# Reading a Binder Interface on a GNAT Family N-Acetyltransferase, One Swap at a Time

The target is a GNAT family N-acetyltransferase from Micromonosporaceae.

Target sequence: MQIRLDGDGLVLRPWAVHDLPQLVVIFDHPEMAHRLPVATPFDRAAAEAYLAKARASRDRLYLAVTDADDLARGEVMLNLVTGGIGYAVGPPYRGERLAARALRLLTAYADSIPGLPTTYLEIEADNTGSMATARAVGYRPTGDEPVVVDEGRRRLVLHRWERGGSVTPCTRS

Starting binder design, the first baseline: SKAWLLRTLSSYPGIDFSALSEEEVKKAKRVLRKALHHQDMDSESLAEMIYRALEEEGVNPEFIERVRELFEANA

Both the structures and the binding effects described here are computed estimates, and no experiment has yet tested them.

## Q39D

Position 39 of the binder lies in the loop after helix 2. Glutamine is neutral and polar; aspartate is shorter and negatively charged. What does the Q39D swap do to predicted binding?

Result: Predicted binding is essentially unchanged, so the baseline stays as it is. In the baseline, the binder's Gln39 hydrogen-bonds to the target's Arg60 and Asn79. Asp39 gives up the Asn79 bond and forms a salt bridge with Arg60, while the binder's Lys34 gains contact with the target's Val147. One kind of polar contact probably makes up for the other.

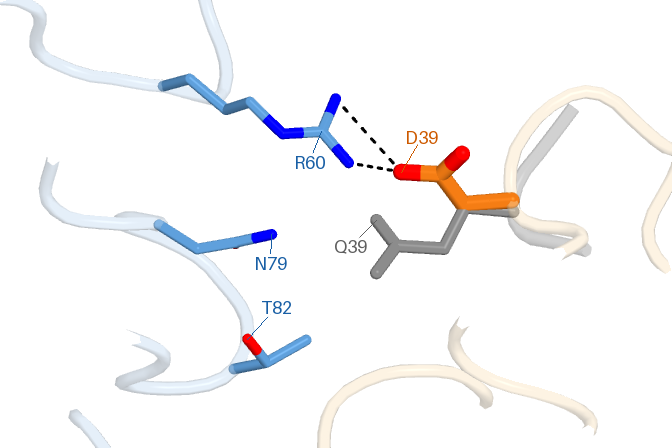
Close-up of Q39D, with the old side chain in gray, the new one in orange and the target's Arg60, Asn79 and Thr82 in blue. Throughout, dashed lines are the polar contacts of just the one model drawn; a bond that most other predictions lack is treated as absent in the text.

## R30F

Position 30 is in helix 2. Here a long, positively charged arginine gives way to a flat, greasy phenylalanine. Does R30F help or hurt?

Result: Predicted binding is reduced, and the baseline is kept. Arg30 makes a salt bridge with the target's Glu145. Phe30 rests against the target's Val147 instead, and the binder's Lys26 also loses its contact with Glu145. The new hydrophobic contact probably doesn't repay the loss of a charge pair with an acidic residue.

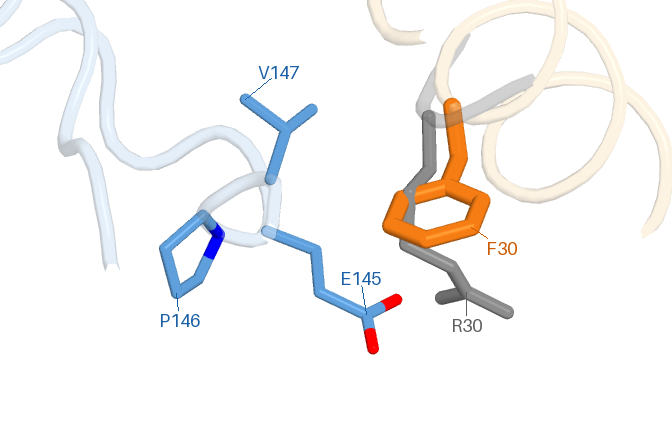
Close-up of R30F, with the target's Glu145, Pro146 and Val147.

## A3L/R33E

This design makes two swaps at once. A3L enlarges a small side chain in helix 1, and R33E reverses a charge in helix 2. How does the pair fare?

Result: Predicted binding is greatly reduced, and the model no longer settles on a convincing placement for the binder. The baseline stands. Ala3 makes only slight contact with the target's Val81. Arg33 does more: its side chain hydrogen-bonds to the backbone of the target's Glu145 and lies against Val147 and Arg160, although its charge matches that of Arg160. A negative charge near Glu145 may be unwelcome, but with two swaps together neither can be blamed alone.

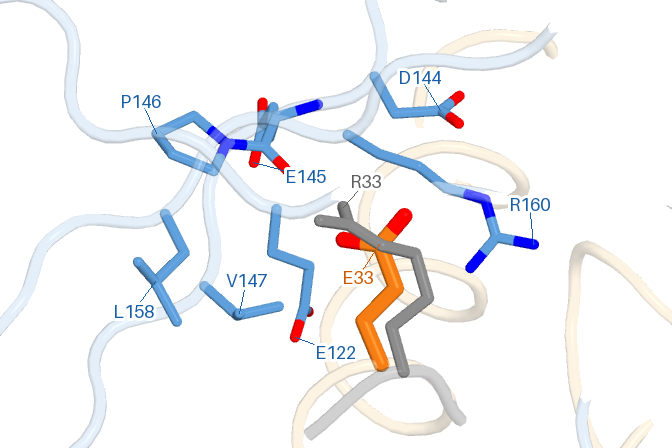
Close-up of R33E, the variant laid onto the earlier design's pose, with the target's Glu122, Asp144, Glu145, Pro146, Val147, Leu158 and Arg160.

## R7E

Position 7 is in helix 1. R7E replaces a long positive side chain with a shorter negative one. What follows?

Result: Predicted binding drops sharply, with no trustworthy pose, and the baseline carries on. Arg7 lies along the target's Val81 and Pro117, neither of which is charged. The likely loss is therefore the long hydrocarbon part of arginine, which glutamate's shorter chain can't fully replace, though the contacts alone don't settle the matter.

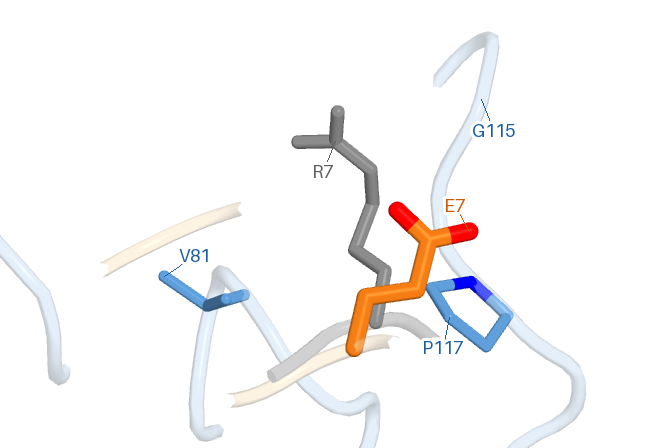
Close-up of R7E, with the target's Val81, Gly115 and Pro117.

## L6H

Next door in helix 1, position 6 holds a leucine. L6H puts a polar ring in place of this compact hydrophobic side chain. Is the exchange tolerated?

Result: No, predicted binding is greatly reduced and the modeled complex loses its definition. The baseline is unchanged. Leu6 sits against the target's Val81, a hydrophobic partner. Histidine's more polar ring is probably a poorer match for it.

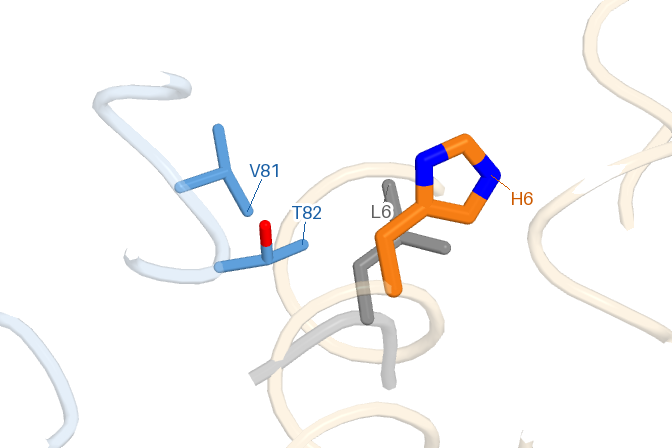
Close-up of L6H, with the target's Val81 and Thr82.

## L6Y

If a polar ring is one option at position 6, a larger and more hydrophobic ring is another. What does L6Y do on the same baseline?

Result: Predicted binding is again far lower, again without a dependable pose, so Leu6 remains. The contact at stake is the same one, with the target's Val81. Tyrosine offers plenty of nonpolar surface, so its extra bulk is a likely part of the problem.

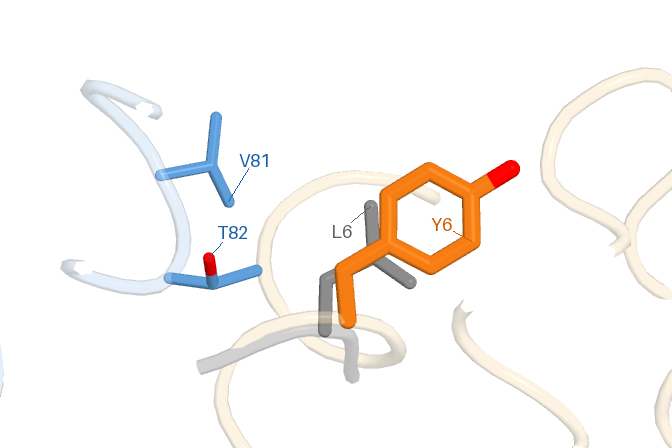
Close-up of L6Y, with the target's Val81 and Thr82.

## K29E/L36F

Two helix 2 positions change together here. K29E turns a positive charge negative, and L36F trades a branched aliphatic side chain for a larger aromatic one. Can the baseline absorb both?

Result: It can't. Predicted binding is greatly reduced, the model gives no reliable placement, and the design is set aside. In the baseline both residues touch the target only lightly, Lys29 at Asp144 and Leu36 at Thr82 and Tyr120. Glu29 would bring a like charge toward Asp144, and Phe36 would need more room. Either could matter, and this design can't separate them.

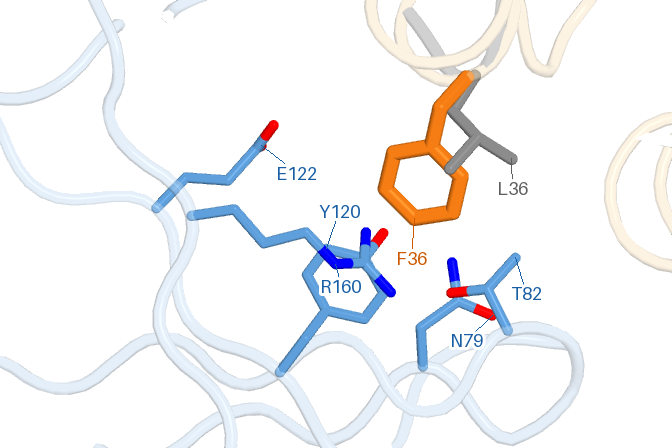
Close-up of L36F, the variant laid onto the earlier design's pose, with the target's Asn79, Thr82, Tyr120, Glu122 and Arg160.

## S11W

Position 11 is in helix 1, where serine is one of the smallest side chains available. S11W installs the largest. Does more surface mean more binding?

Result: Predicted binding falls steeply and the pose becomes unreliable, so the baseline keeps its serine. Ser11 only grazes the target's Pro117. The most likely difficulty is size, with tryptophan needing space that serine doesn't.

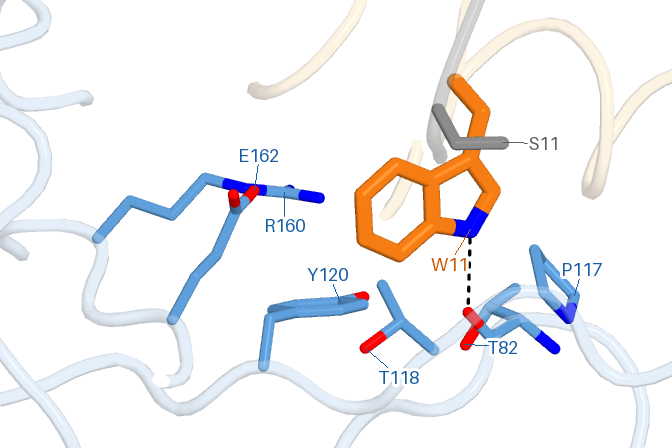
Close-up of S11W, with the target's Thr82, Pro117, Thr118, Tyr120, Arg160 and Glu162.

## P13K

Position 13 lies in the loop between helices 1 and 2. P13K replaces a rigid, uncharged proline with a flexible, positively charged lysine. What does that change?

Result: Predicted binding is improved, and this design becomes the new baseline. Neither Pro13 nor Lys13 has a lasting contact with the target. The differences appear elsewhere: the binder's Ser11 now rests on the target's Pro117 and Arg33 on Asp144, while Gln39 loses its hydrogen bond to Arg60 but keeps the one to Asn79. These shifts are modest, and they don't clearly explain the gain.

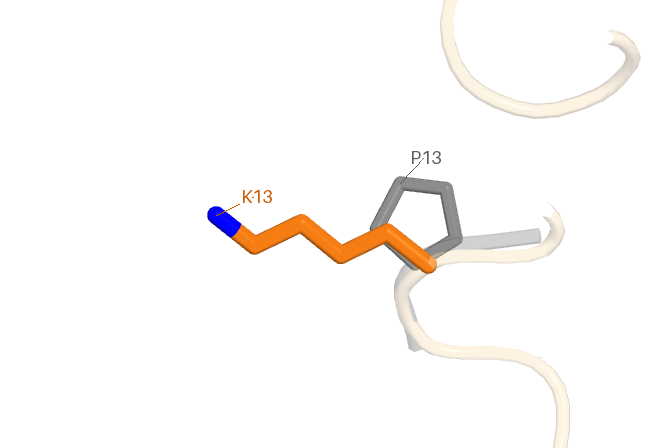
Close-up of P13K, where no target residue is close enough to be drawn.

## L6T/S11W

On the new baseline, two helix 1 positions change together. L6T swaps leucine for a smaller, more polar side chain, and S11W brings in tryptophan. How does the combination do?

Result: Predicted binding is greatly reduced, the arrangement can't be trusted, and the baseline holds. Leu6 contacts the target's Val81, and Ser11 contacts Pro117. S11W alone was just as damaging on the earlier baseline, so it may account for much of the loss. What L6T contributes remains unknown.

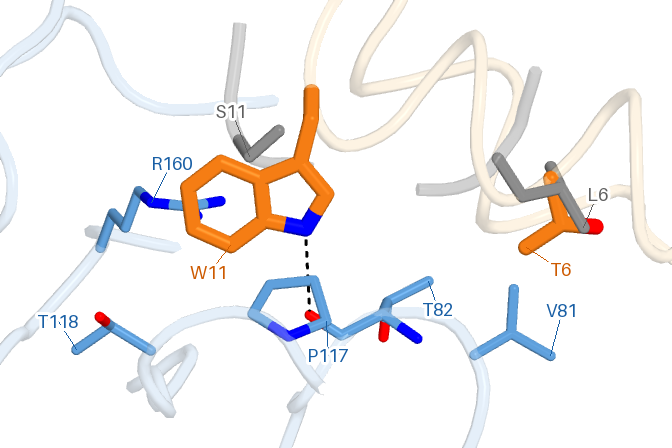
Close-up of L6T/S11W, with the target's Val81, Thr82, Pro117, Thr118 and Arg160.

## R33Q

Position 33 in helix 2 returns, this time as a single swap. R33Q removes the positive charge but keeps a polar side chain of fair length. Which way does it go?

Result: Predicted binding is improved, and the baseline moves forward with Gln33. Arg33 contacts the target's Asp144 and Val147 and hydrogen-bonds to the backbone of Glu145. Gln33 hydrogen-bonds to Asp144 and lies against Arg160. Nearby, the binder's Lys34 gains contact with Val147, and His37 adds contact with Glu122. A neutral side chain may simply be more comfortable than a positive one beside Arg160.

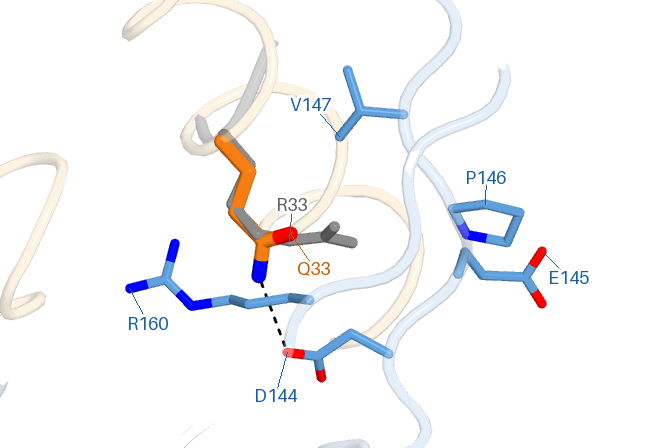
Close-up of R33Q, with the target's Asp144, Glu145, Pro146, Val147 and Arg160.

## H37D

One helical turn further along is position 37. H37D replaces a histidine ring with a small, negatively charged side chain. Does the interface hold?

Result: It doesn't. Predicted binding is greatly reduced, the binder shifts to a different pose, and the baseline is retained. His37 hydrogen-bonds to the target's Glu122 and also contacts Val149. In the altered pose, Asp37 forms a salt bridge with the target's Arg60, yet that fails to compensate. Aspartate and Glu122 carry the same charge, which probably disfavors the original arrangement.

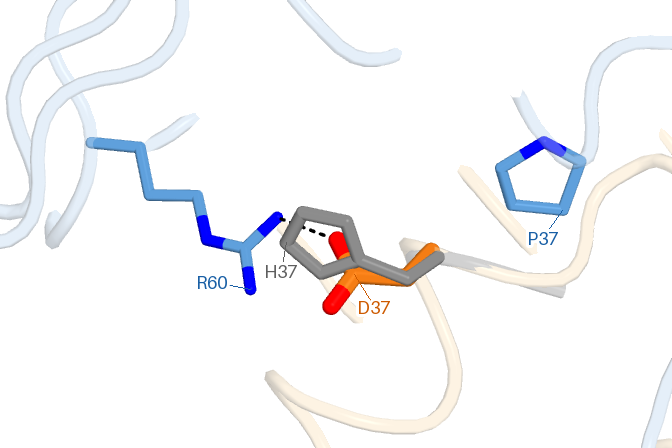
Close-up of H37D, the old binder laid onto the new pose, with the target's Pro37 and Arg60.

## Q39N

Back in the loop after helix 2, Q39N keeps the same chemical group on a side chain one carbon shorter. Is that small trim noticeable?

Result: Predicted binding is about the same, so the baseline keeps Gln39. The contacts do change: Gln39's hydrogen bond to the target's Asn79 disappears, Asn39 only brushes Arg60, and the binder's His37 loses some contact with Glu122. The shorter reach of asparagine likely explains the lost bond, which seems to matter little to the prediction.

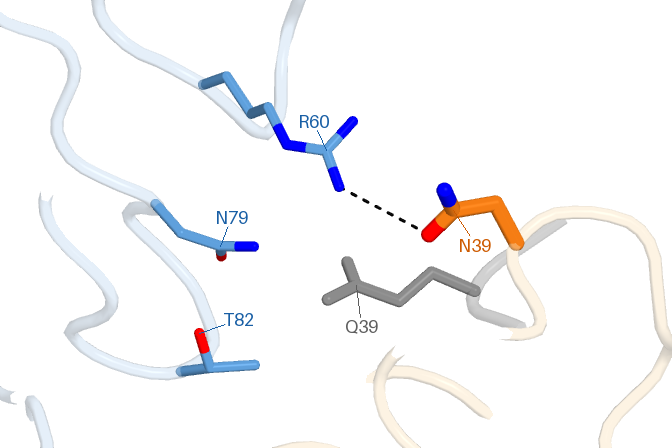
Close-up of Q39N, with the target's Arg60, Asn79 and Thr82.

## Q39D/E69K

Q39D comes back on the current baseline, now joined by E69K, which reverses a charge in helix 4. Does the company or the new background make a difference?

Result: Predicted binding is improved, and this design becomes the baseline. Asp39 exchanges the hydrogen bond to the target's Asn79 for a salt bridge with Arg60. Position 69 has no lasting target contact before or after. The opposite charges at Asp39 and Arg60 are a plausible help, but Q39D alone made no real difference on the starting design, and E69K is never tested alone. The credit stays open.

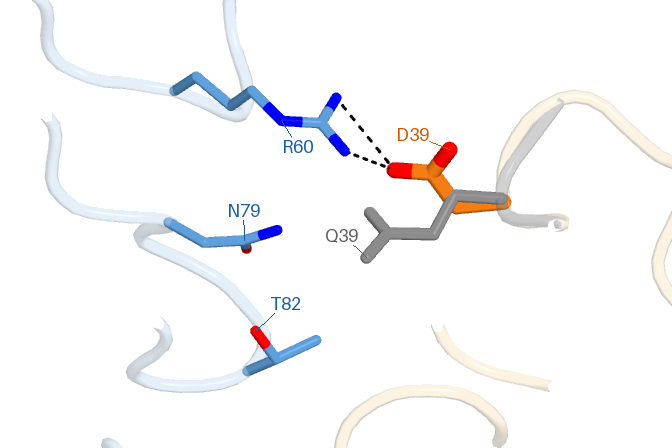
Close-up of Q39D, with the target's Arg60, Asn79 and Thr82.

## L36F

L36F, seen earlier beside K29E, is now the only swap. Is phenylalanine acceptable at this helix 2 position by itself?

Result: Predicted binding is greatly reduced, the pose is no longer credible, and the baseline stays. Leu36 sits against the target's Thr82. Phenylalanine is also hydrophobic, so its larger, flat ring is the likelier obstacle.

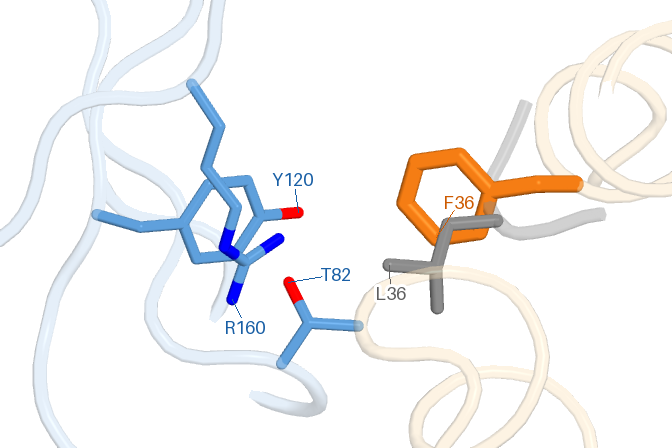
Close-up of L36F, with the target's Thr82, Tyr120 and Arg160.

## The best design

The best design is the one that carries P13K, R33Q, Q39D and E69K together. Its predicted binding is greatly improved over the starting design, and its modeled interface is confident.

Final design: SKAWLLRTLSSYKGIDFSALSEEEVKKAKRVLQKALHHDDMDSESLAEMIYRALEEEGVNPEFIERVRKLFEANA

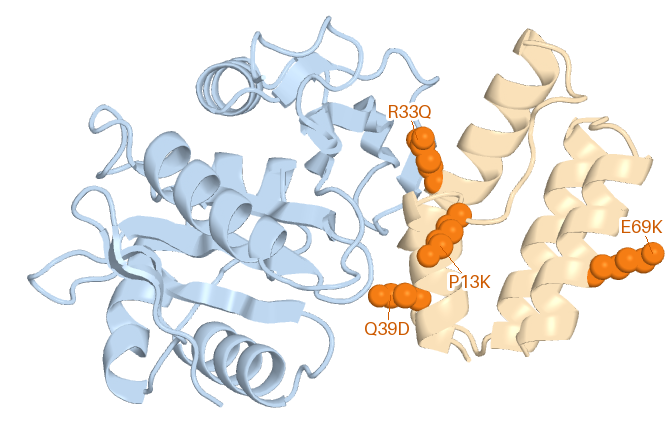
The whole final complex, with the target in pale blue, the binder in pale orange and the side chains that differ from the start as orange spheres.

## What this target wants from a binder

The predictions favor a close-fitting helix 1. Position 6 wants leucine against the target's Val81: histidine and tyrosine both fail there, and threonine fails in company with S11W. Position 7 favors arginine along Val81 and Pro117 over glutamate. Position 11 should stay small beside Pro117, since tryptophan fails both alone and in combination. Ser10, never varied, contacts Thr82, Pro117 and Arg160.

Helix 2 meets a more polar surface. Position 30 favors a positive charge to pair with the target's Glu145. Position 33 does better with neutral glutamine than with arginine, while glutamate is tried only alongside A3L, in a design that fails. Position 36 favors leucine over phenylalanine near Thr82, and position 37 favors histidine over aspartate beside Glu122 and Val149.

Position 39 is forgiving: glutamine, asparagine and aspartate score alike when swapped singly. Aspartate's salt bridge with Arg60 appears in the best design, but its share of that gain is unproven. P13K shows that a swap away from the interface can also help, for reasons the contacts don't reveal.

What to avoid, then, is added bulk at positions 6, 11 and 36, and negative charge at positions 7 and 37. A new contact is not enough by itself: Phe30 and Asp37 each gain one, and both designs are still predicted to bind less well.